The chemical problem at this site on the glucose-specific EIIA component of the Psittacicella phosphotransferase system was one of mixed character. Aliphatic and aromatic side chains lay among aspartates and histidines, so a binder had to cover nonpolar surface while accommodating polar groups. Every structure and outcome here was computed, and binding was never measured.

Target: MGLLKAIFDFFNKPNETTVTVYAPLSGEVLAIEDVSDIVFSDLILGDGIAIKPDLEQKYVVSPVDGTVVQLYQTQHAVMLSTPPGLNIFIHVGFNTFTLRGQCFNSLVALDQKVKLTEALLEVDFNLIAAKNLETVTPIVVSNLNDKFEIVEKLSAGARVEAGITPIYKIKFKR

Starting antibody Fv: VH: DVQLQESGPSLVKPSQTLSLTCSVTGDSITGKSWSWIRKFPGNRLEYMGYVDKKGSTNYNPSLKSRISITRDTSKNQYYLDLNSVTTEDTATYYCANLGHNYWGQGTLVTVSA VL: DIVLTQSPATLSVTPGNSVSLSCRASQSYIGFVHWYQQKSHESPRLLIKATSQLMSGIPSRFSGSGSGTDFTLSINSVETEDFGMYFCQQFEDYLLTFGGGTKLEIK

Predicted complex (target, then binder):
Amino acid sequence: MGLLKAIFDFFNKPNETTVTVYAPLSGEVLAIEDVSDIVFSDLILGDGIAIKPDLEQKYVVSPVDGTVVQLYQTQHAVMLSTPPGLNIFIHVGFNTFTLRGQCFNSLVALDQKVKLTEALLEVDFNLIAAKNLETVTPIVVSNLNDKFEIVEKLSAGARVEAGITPIYKIKFKR
Amino acid sequence: DVQLQESGPSLVKPSQTLSLTCSVTGDSITGKSWSWIRKFPGNRLEYMGYVDKKGSTNYNPSLKSRISITRDTSKNQYYLDLNSVTTEDTATYYCANLGHNYWGQGTLVTVSA
Amino acid sequence: DIVLTQSPATLSVTPGNSVSLSCRASQSYIGFVHWYQQKSHESPRLLIKATSQLMSGIPSRFSGSGSGTDFTLSINSVETEDFGMYFCQQFEDYLLTFGGGTKLEIK
């Protein structure tokens, strides 16, 4: 029902400046300020939430309809642009660039258009955890400006399902 | 308004410990992460490390054997201790919260015999 | 380790002219840089967040671009208040490394 509603809402969305961001992973929400990496916990790269993923899943899915605007060579992170030009940044784990691409496989290409729920990255979460790296995955808006604000963030401890559960919205201020 | 202010000695002898205090007003330090950055003569910036909202620390590996960042939440202050200083530690020291773009005014510390 | 190389080290410019400052990363996987300005006797000032996001209150003559290993800060029509040091900073690892800086000075 959630997925069907999301598809229906996309096609019938009025011309407004509210963007709904969905969970790209199943797991438990953490407040972004509570993660162990200062780049995210201090909001250096933007505001949002993080997810501690259930380790048995294999995919990071698109949280929005958009376009891939950045892929990391080490395949642990991806950035999407979604109308009206907001950038959603997904970074799997912390210090995971040190894996040099091990545990990761990009399923999309730069400039590719993607739809909500489309698989973006294939990830071996169990192997990341076995290498003593955190799997906690921030999902942040990296280019938020004074005209927009994040609203309706899920609280820490909430459970989410990939591609189904809204995790926050981005709304035009006023 | 949030304000950060560095304080401590302006002169330290080689082999001693450089100790600085950052006093924070207008916000509680327990809710954020707090950094130390220094600027050398010749204008190079170096990120030194931080203490997070849980009191855990992370340090630049080049300083890891010499640096300690601590906090006192009851005074709303956090601290830098840099052990075994040499003249190469002469710099202007800044306390900061990078995510909210809060910076102290900086304090020049000279290491000289 | 990620090294950020800024060039030129010093850039002399007549006010009214436009300039570009380069920040080059030693590794191609970094996604973002911040750009800071530091005038004499002042603290660093964040100009541009995440490569291209202009901070509130910063004049529109400043802009940032780049990806991969190559990032650029552009200043259209330099004003006298713009002279000072400019630094880039990376965020992919906990070292939060700054570049070596570019000094922008009057010609």

Numbering ran sequentially along each chain. Binder residues are marked HC (heavy chain) or LC (light chain), and unmarked residues belong to the target. Each trial was compared with the parent, the best design up to that point, and its edits were discarded unless noted.

When HC Y50M and LC F91Y were introduced in the first trial, predicted binding declined sharply. HC Met50, in CDR-H2, still lay against Ile38, and LC Tyr91, in CDR-L3, against Val39 and Ile44. However, hydrogen bonds from HC Asn97 to Asp42 and LC Ser28 to Gln73 disappeared. Losing one ring, or adding a hydroxyl to the other, may have disturbed the fit.

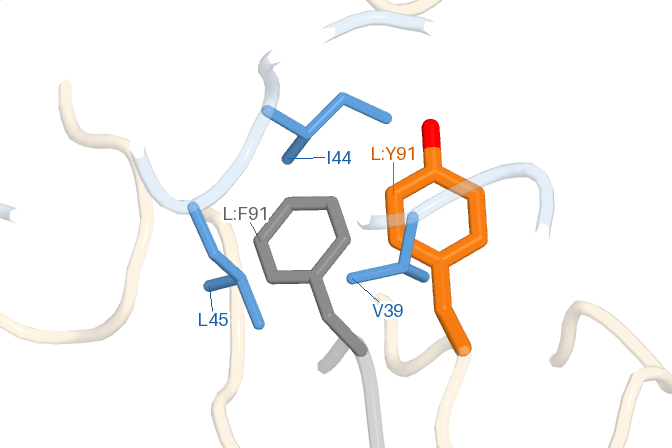
LC F91Y near Val39, Ile44 and Leu45, with the old side chain gray, the new one orange and target residues blue. These views use one predicted model apiece and draw its polar contacts as dashes; the text goes by what most predictions agree on, which may be fewer bonds.

As a variant of the parent, LC F91P with LC E92G was a far weaker predicted binder. LC Pro91 kept the contacts with Val39 and Ile44 and added Leu45. LC Glu92 had hydrogen-bonded to His76 and His91 and rested on Phe97, whereas glycine only grazed Asp37 and Val39. Adjacent proline and glycine could also have reshaped the loop.

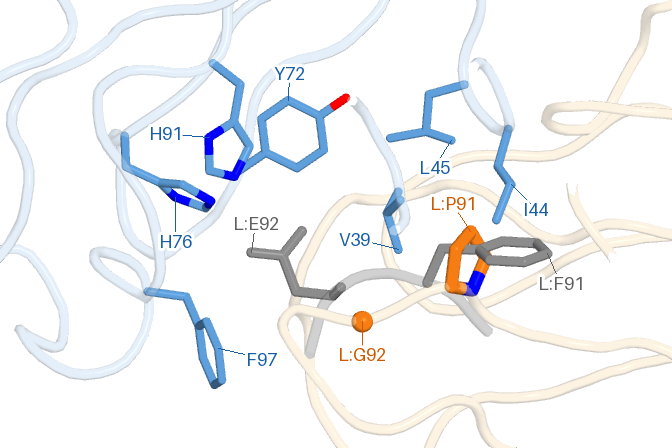
LC F91P and LC E92G with Val39, Ile44, Leu45, His76, His91 and Phe97.

The LC Y94R, LC L96R mutant looked like a wash in the prediction. The original CDR-L3 residues had only brushed the target, and neither arginine gained a firm contact. The pose shifted, trading interactions: HC Ser33 replaced HC Asn97 as the partner of Asp42, and the salt bridge from HC Lys53 to Asp34 was lost.

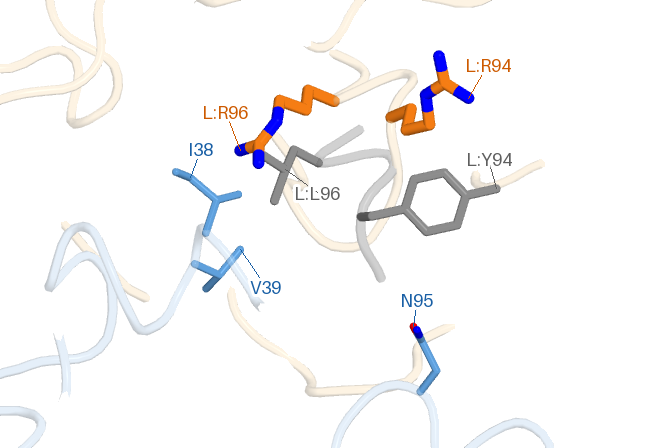
LC Y94R and LC L96R with Ile38, Val39 and Asn95.

With HC L98D and LC I30A, modelled binding fell steeply. HC Leu98, in CDR-H3, had scarcely reached Ile44, while the aspartate pressed against Asp42, which lost its bond to HC Asn97. Repulsion between carboxylates was a plausible cause, although LC Ala30, lightly touching Gln70 and Tyr72 from CDR-L1, could not be excluded.

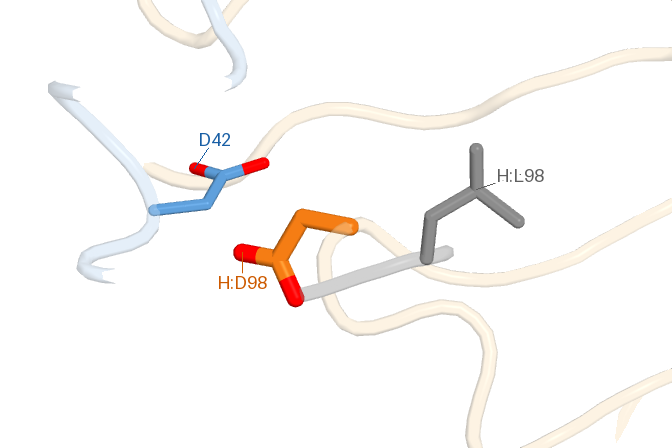
HC L98D beside Asp42, with the old binder laid onto the new pose.

Combining HC K53R and HC G99W gave a weaker predicted binder. In CDR-H2, arginine kept the positive charge but lay against Glu33 instead of pairing with Asp34. In CDR-H3, tryptophan covered Asp42 and Ile44, which glycine had only skimmed, and the HC Asn97 bond to Asp42 broke. A large ring may have been a poor neighbor for that carboxylate.

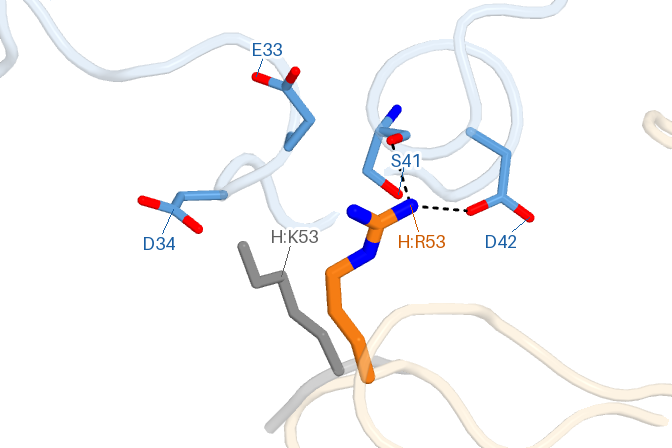
HC K53R with Glu33, Asp34, Ser41 and Asp42.

The HC K53Y, LC Q53D mutant looked like a step backward in the model. Tyrosine stayed against Asp34 but exchanged the salt bridge for a hydrogen bond to its backbone. LC Asp53, in CDR-L2, kept the contact with Asn143. Together the edits made the binder more negative, which may have suited this acidic site poorly.

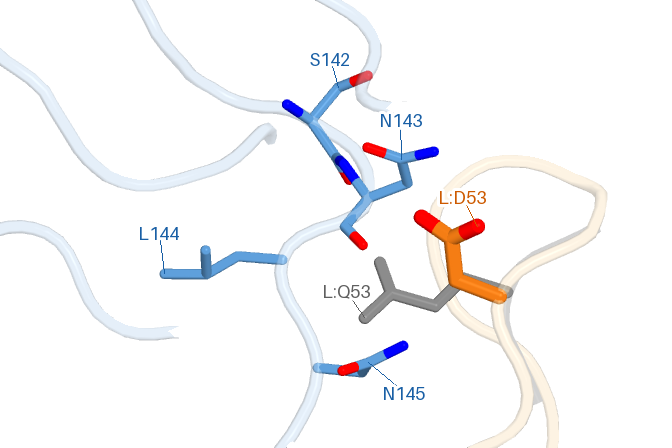
LC Q53D with Ser142, Asn143, Leu144 and Asn145.

When LC E92S was introduced alone, predicted binding declined. Serine made no bonds to His76 or His91 and kept only a trace of the contact with Phe97. In this parent, the reach and hydrogen-bond accepting carboxylate of glutamate apparently mattered.

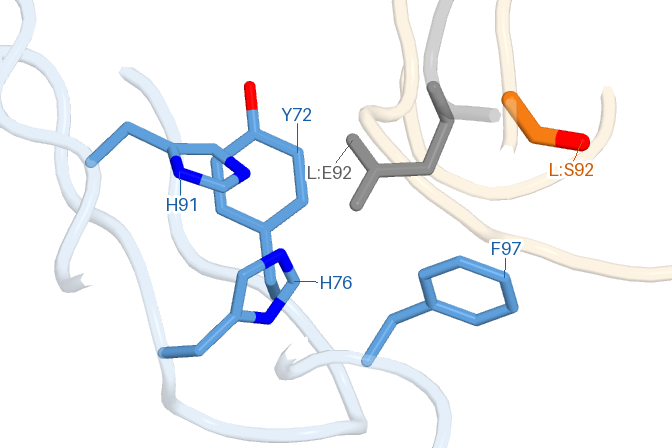
LC E92S with Tyr72, His76, His91 and Phe97.

As a variant of the parent, LC S28T was predicted to bind about equally well. Threonine retained a hydroxyl but not the hydrogen bond to Gln73, suggesting that this CDR-L1 bond contributed little.

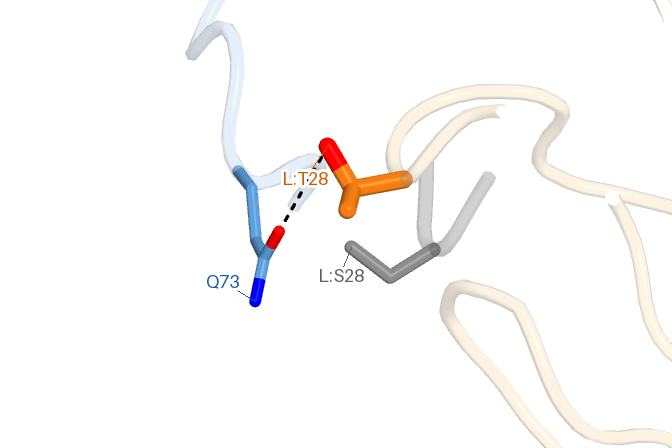
LC S28T beside Gln73.

The HC Y50K, HC L98R mutant looked like a large predicted setback. Positive charges replaced the ring on Ile38 and the leucine near Ile44, and the complex could no longer be placed reliably. Charge beside these nonpolar residues may have been costly, but no dependable contacts remained to explain the result.

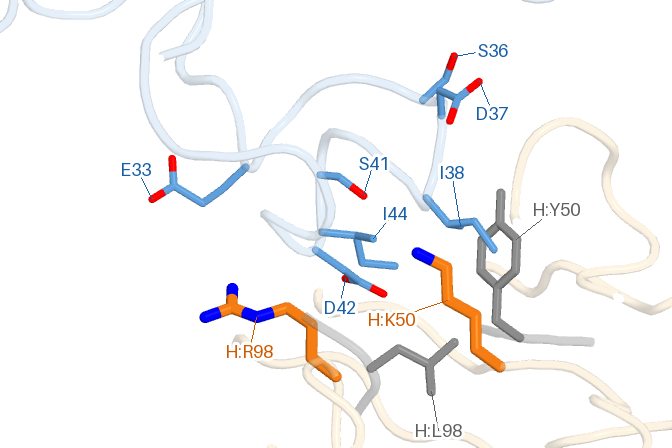
HC Y50K and HC L98R with Asp37, Ile38, Asp42 and Ile44.

On introduction of LC F32E and LC E92L, computed binding dropped greatly. LC Phe32, in CDR-L1, had nestled among Leu45, Met79, Phe89 and Ser142, whereas glutamate merely brushed Gln70 and Met79. LC Leu92 contacted Tyr72, Phe89 and His91 but could not hydrogen-bond to the histidines. Each edit probably put the opposite chemistry to what its surroundings favored.

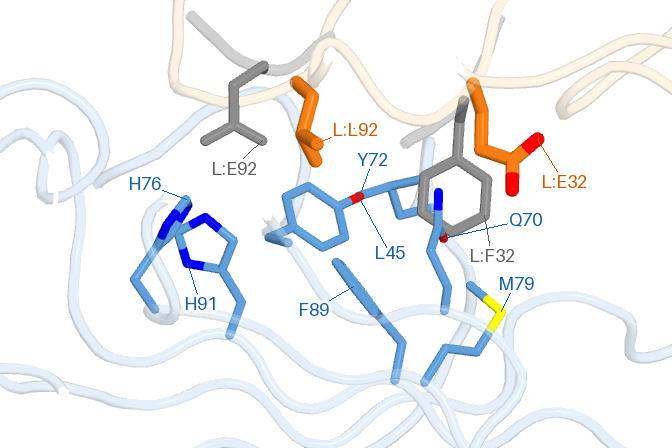
LC F32E and LC E92L with Leu45, Tyr72, His76, Met79, Phe89 and His91.

Pairing HC S33R with LC Y29L produced a much weaker predicted binder. HC Ser33, in CDR-H1, had sat against Ile38, and LC Tyr29, in CDR-L1, against Phe97. Arginine may have been too large for the serine's place, but the modelled arrangement was too uncertain to show a cause.

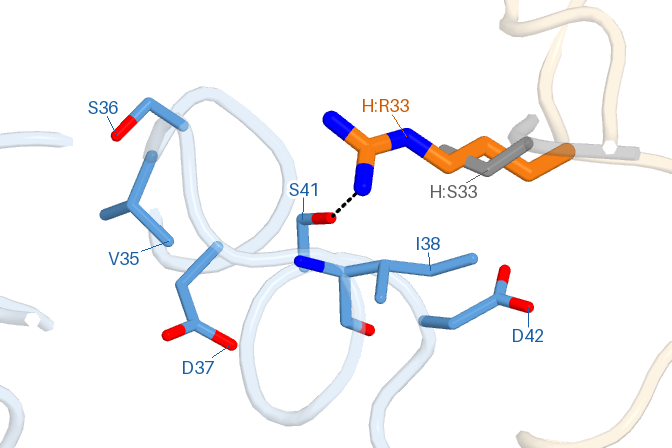
HC S33R with Asp37, Ile38, Ser41 and Asp42.

The HC Y50M, LC G31I mutant looked like a long step backward in the prediction. Methionine again stayed on Ile38, and the HC Asn97 bond to Asp42 again vanished. The backbone of LC Gly31, in CDR-L1, had hydrogen-bonded to Gln70 and Tyr72, while isoleucine only leaned on Tyr72. A side chain here may have prevented close backbone approach.

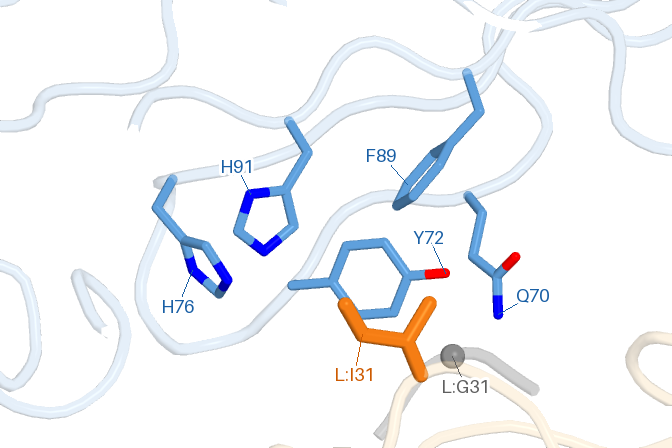
LC G31I with Gln70, Tyr72, His76, Phe89 and His91.

When LC S28N and LC G31K were introduced, predicted binding declined. Neither new residue held a steady contact, so the bonds to Gln73, Gln70 and Tyr72 were lost, as was the HC Lys53 salt bridge. Since the Gln73 bond had seemed dispensable, replacing the glycine was the likelier cause.

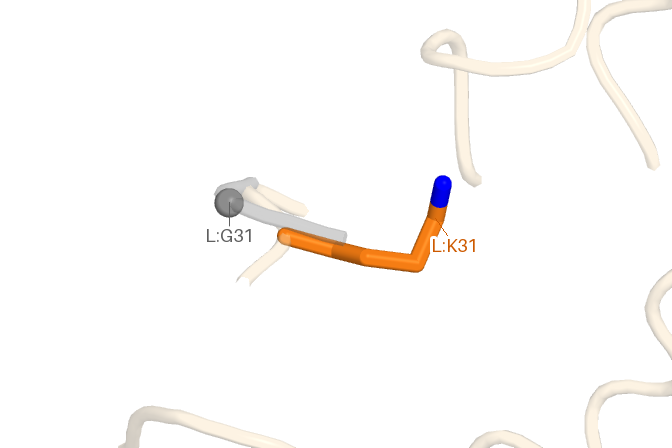
LC G31K, with the old binder laid onto the new pose and no target residue close enough to draw.

As a variant of the parent, LC L96F was a stronger predicted binder. The phenyl ring settled onto Ile38 and Val39, which leucine had hardly reached, and nearby LC Tyr94 engaged Asp37 and Val39. Better nonpolar coverage apparently outweighed the loss of the HC Lys53 salt bridge and the LC Glu92 bonds to the histidines. This design became the parent.

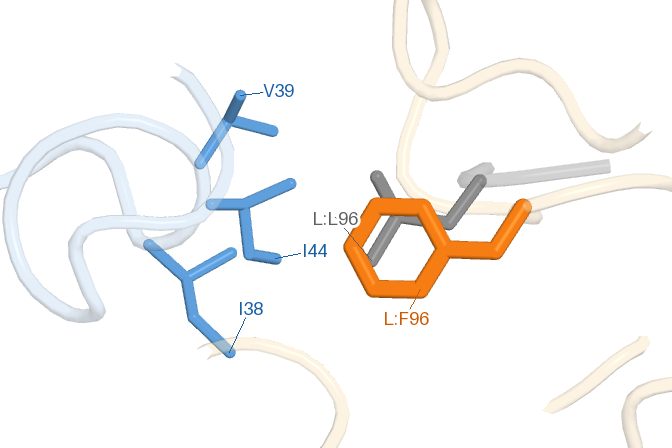
LC L96F with Ile38, Val39 and Ile44.

The LC Y29E, LC I30Y mutant looked like a large predicted improvement. LC Ile30 had only grazed Tyr72. Tyrosine lay against Asp37, Val39, Phe40, Leu45 and His91, hydrogen-bonded to Asp37, and bonded through its backbone to Tyr72, plausibly suiting the mixed surface with its ring and hydroxyl. LC Glu29 kept the Phe97 contact and formed hydrogen bonds from its backbone to His76 and to the backbone of Asn95, despite the like charge of nearby Asp37. The edits could not be credited separately, and both were carried forward.

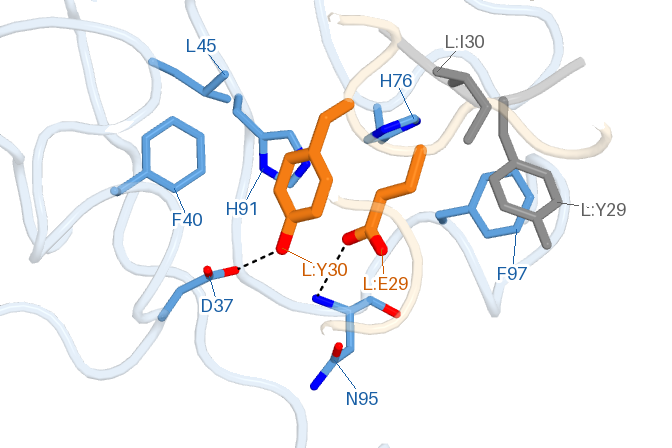
LC Y29E and LC I30Y with Asp37, Phe40, Leu45, His76, His91, Asn95 and Phe97, the old binder laid onto the new pose.

With HC L98A and LC S28Q added, modelled binding improved. HC Leu98 had made no steady contact in this parent, while alanine fitted against Asp42, which exchanged HC Asn97 for HC Ser33 as its hydrogen-bond partner. LC Gln28, like the serine, remained peripheral near Tyr72 and Phe97, although neighboring LC Glu29 gained a bond to His91. A small neutral residue may have suited Asp42, but neither edit was tested alone. Both entered the parent.

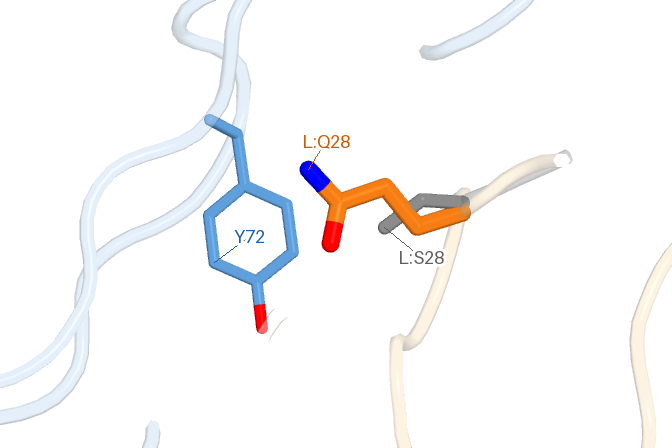
LC S28Q beside Tyr72.

As a variant of this parent, LC Y94H was an about equally effective binder by prediction. Histidine kept the hydrogen bond to Asp37 but gave up tyrosine's bond to Asn95 and its packing on Asp37, Ile38 and Val39. The contacts did not explain why this cost so little, and tyrosine was retained.

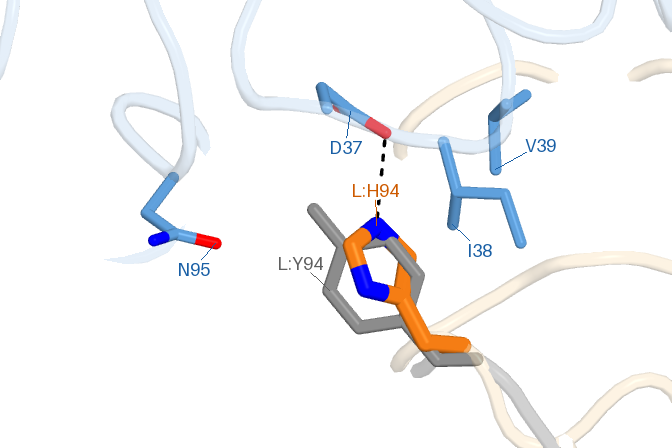
LC Y94H with Asp37, Ile38, Val39 and Asn95.

The best design carried HC L98A and LC S28Q, Y29E, I30Y and L96F. It had a confidently modelled interface and was predicted to bind far better than the starting Fv.

Final design: VH: DVQLQESGPSLVKPSQTLSLTCSVTGDSITGKSWSWIRKFPGNRLEYMGYVDKKGSTNYNPSLKSRISITRDTSKNQYYLDLNSVTTEDTATYYCANAGHNYWGQGTLVTVSA VL: DIVLTQSPATLSVTPGNSVSLSCRASQQEYGFVHWYQQKSHESPRLLIKATSQLMSGIPSRFSGSGSGTDFTLSINSVETEDFGMYFCQQFEDYLFTFGGGTKLEIK

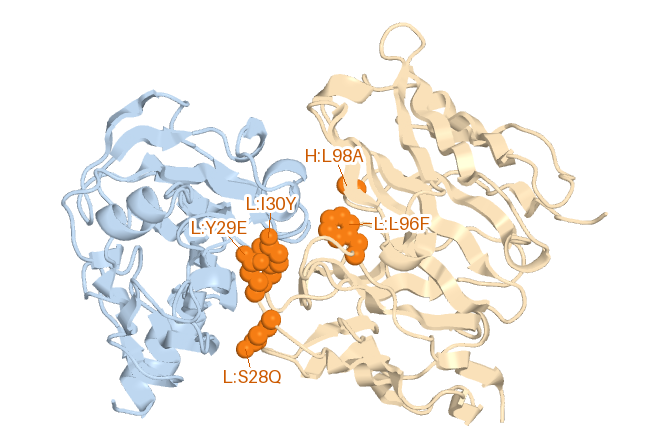
The final complex, with the target pale blue, the binder pale orange and side chains that differ from the start as orange spheres.

The predictions favored aromatic coverage of the target's nonpolar surface: LC Phe96 and LC Phe91 over Val39 and Ile44, LC Tyr30 over Phe40 and Leu45, LC Phe32 against Met79 and Phe89, and HC Tyr50 on Ile38. Among these, only LC Phe96 was supported by an isolated edit. Around the rings, the better designs offered a glutamate near His76 and His91, first LC Glu92 and later LC Glu29, and small neutral residues, HC Ser33 and HC Ala98, at Asp42. LC positions 28 and 94 tolerated change.

On the evidence of paired edits, the predictions argued against charge at HC position 98, bulk at HC positions 33 and 99, a side chain at LC position 31, and replacement of HC Tyr50, HC Lys53, LC Phe32 or LC Phe91. Overall they favored close-fitting rings with hydrogen-bonding groups alongside, even at the expense of an existing salt bridge.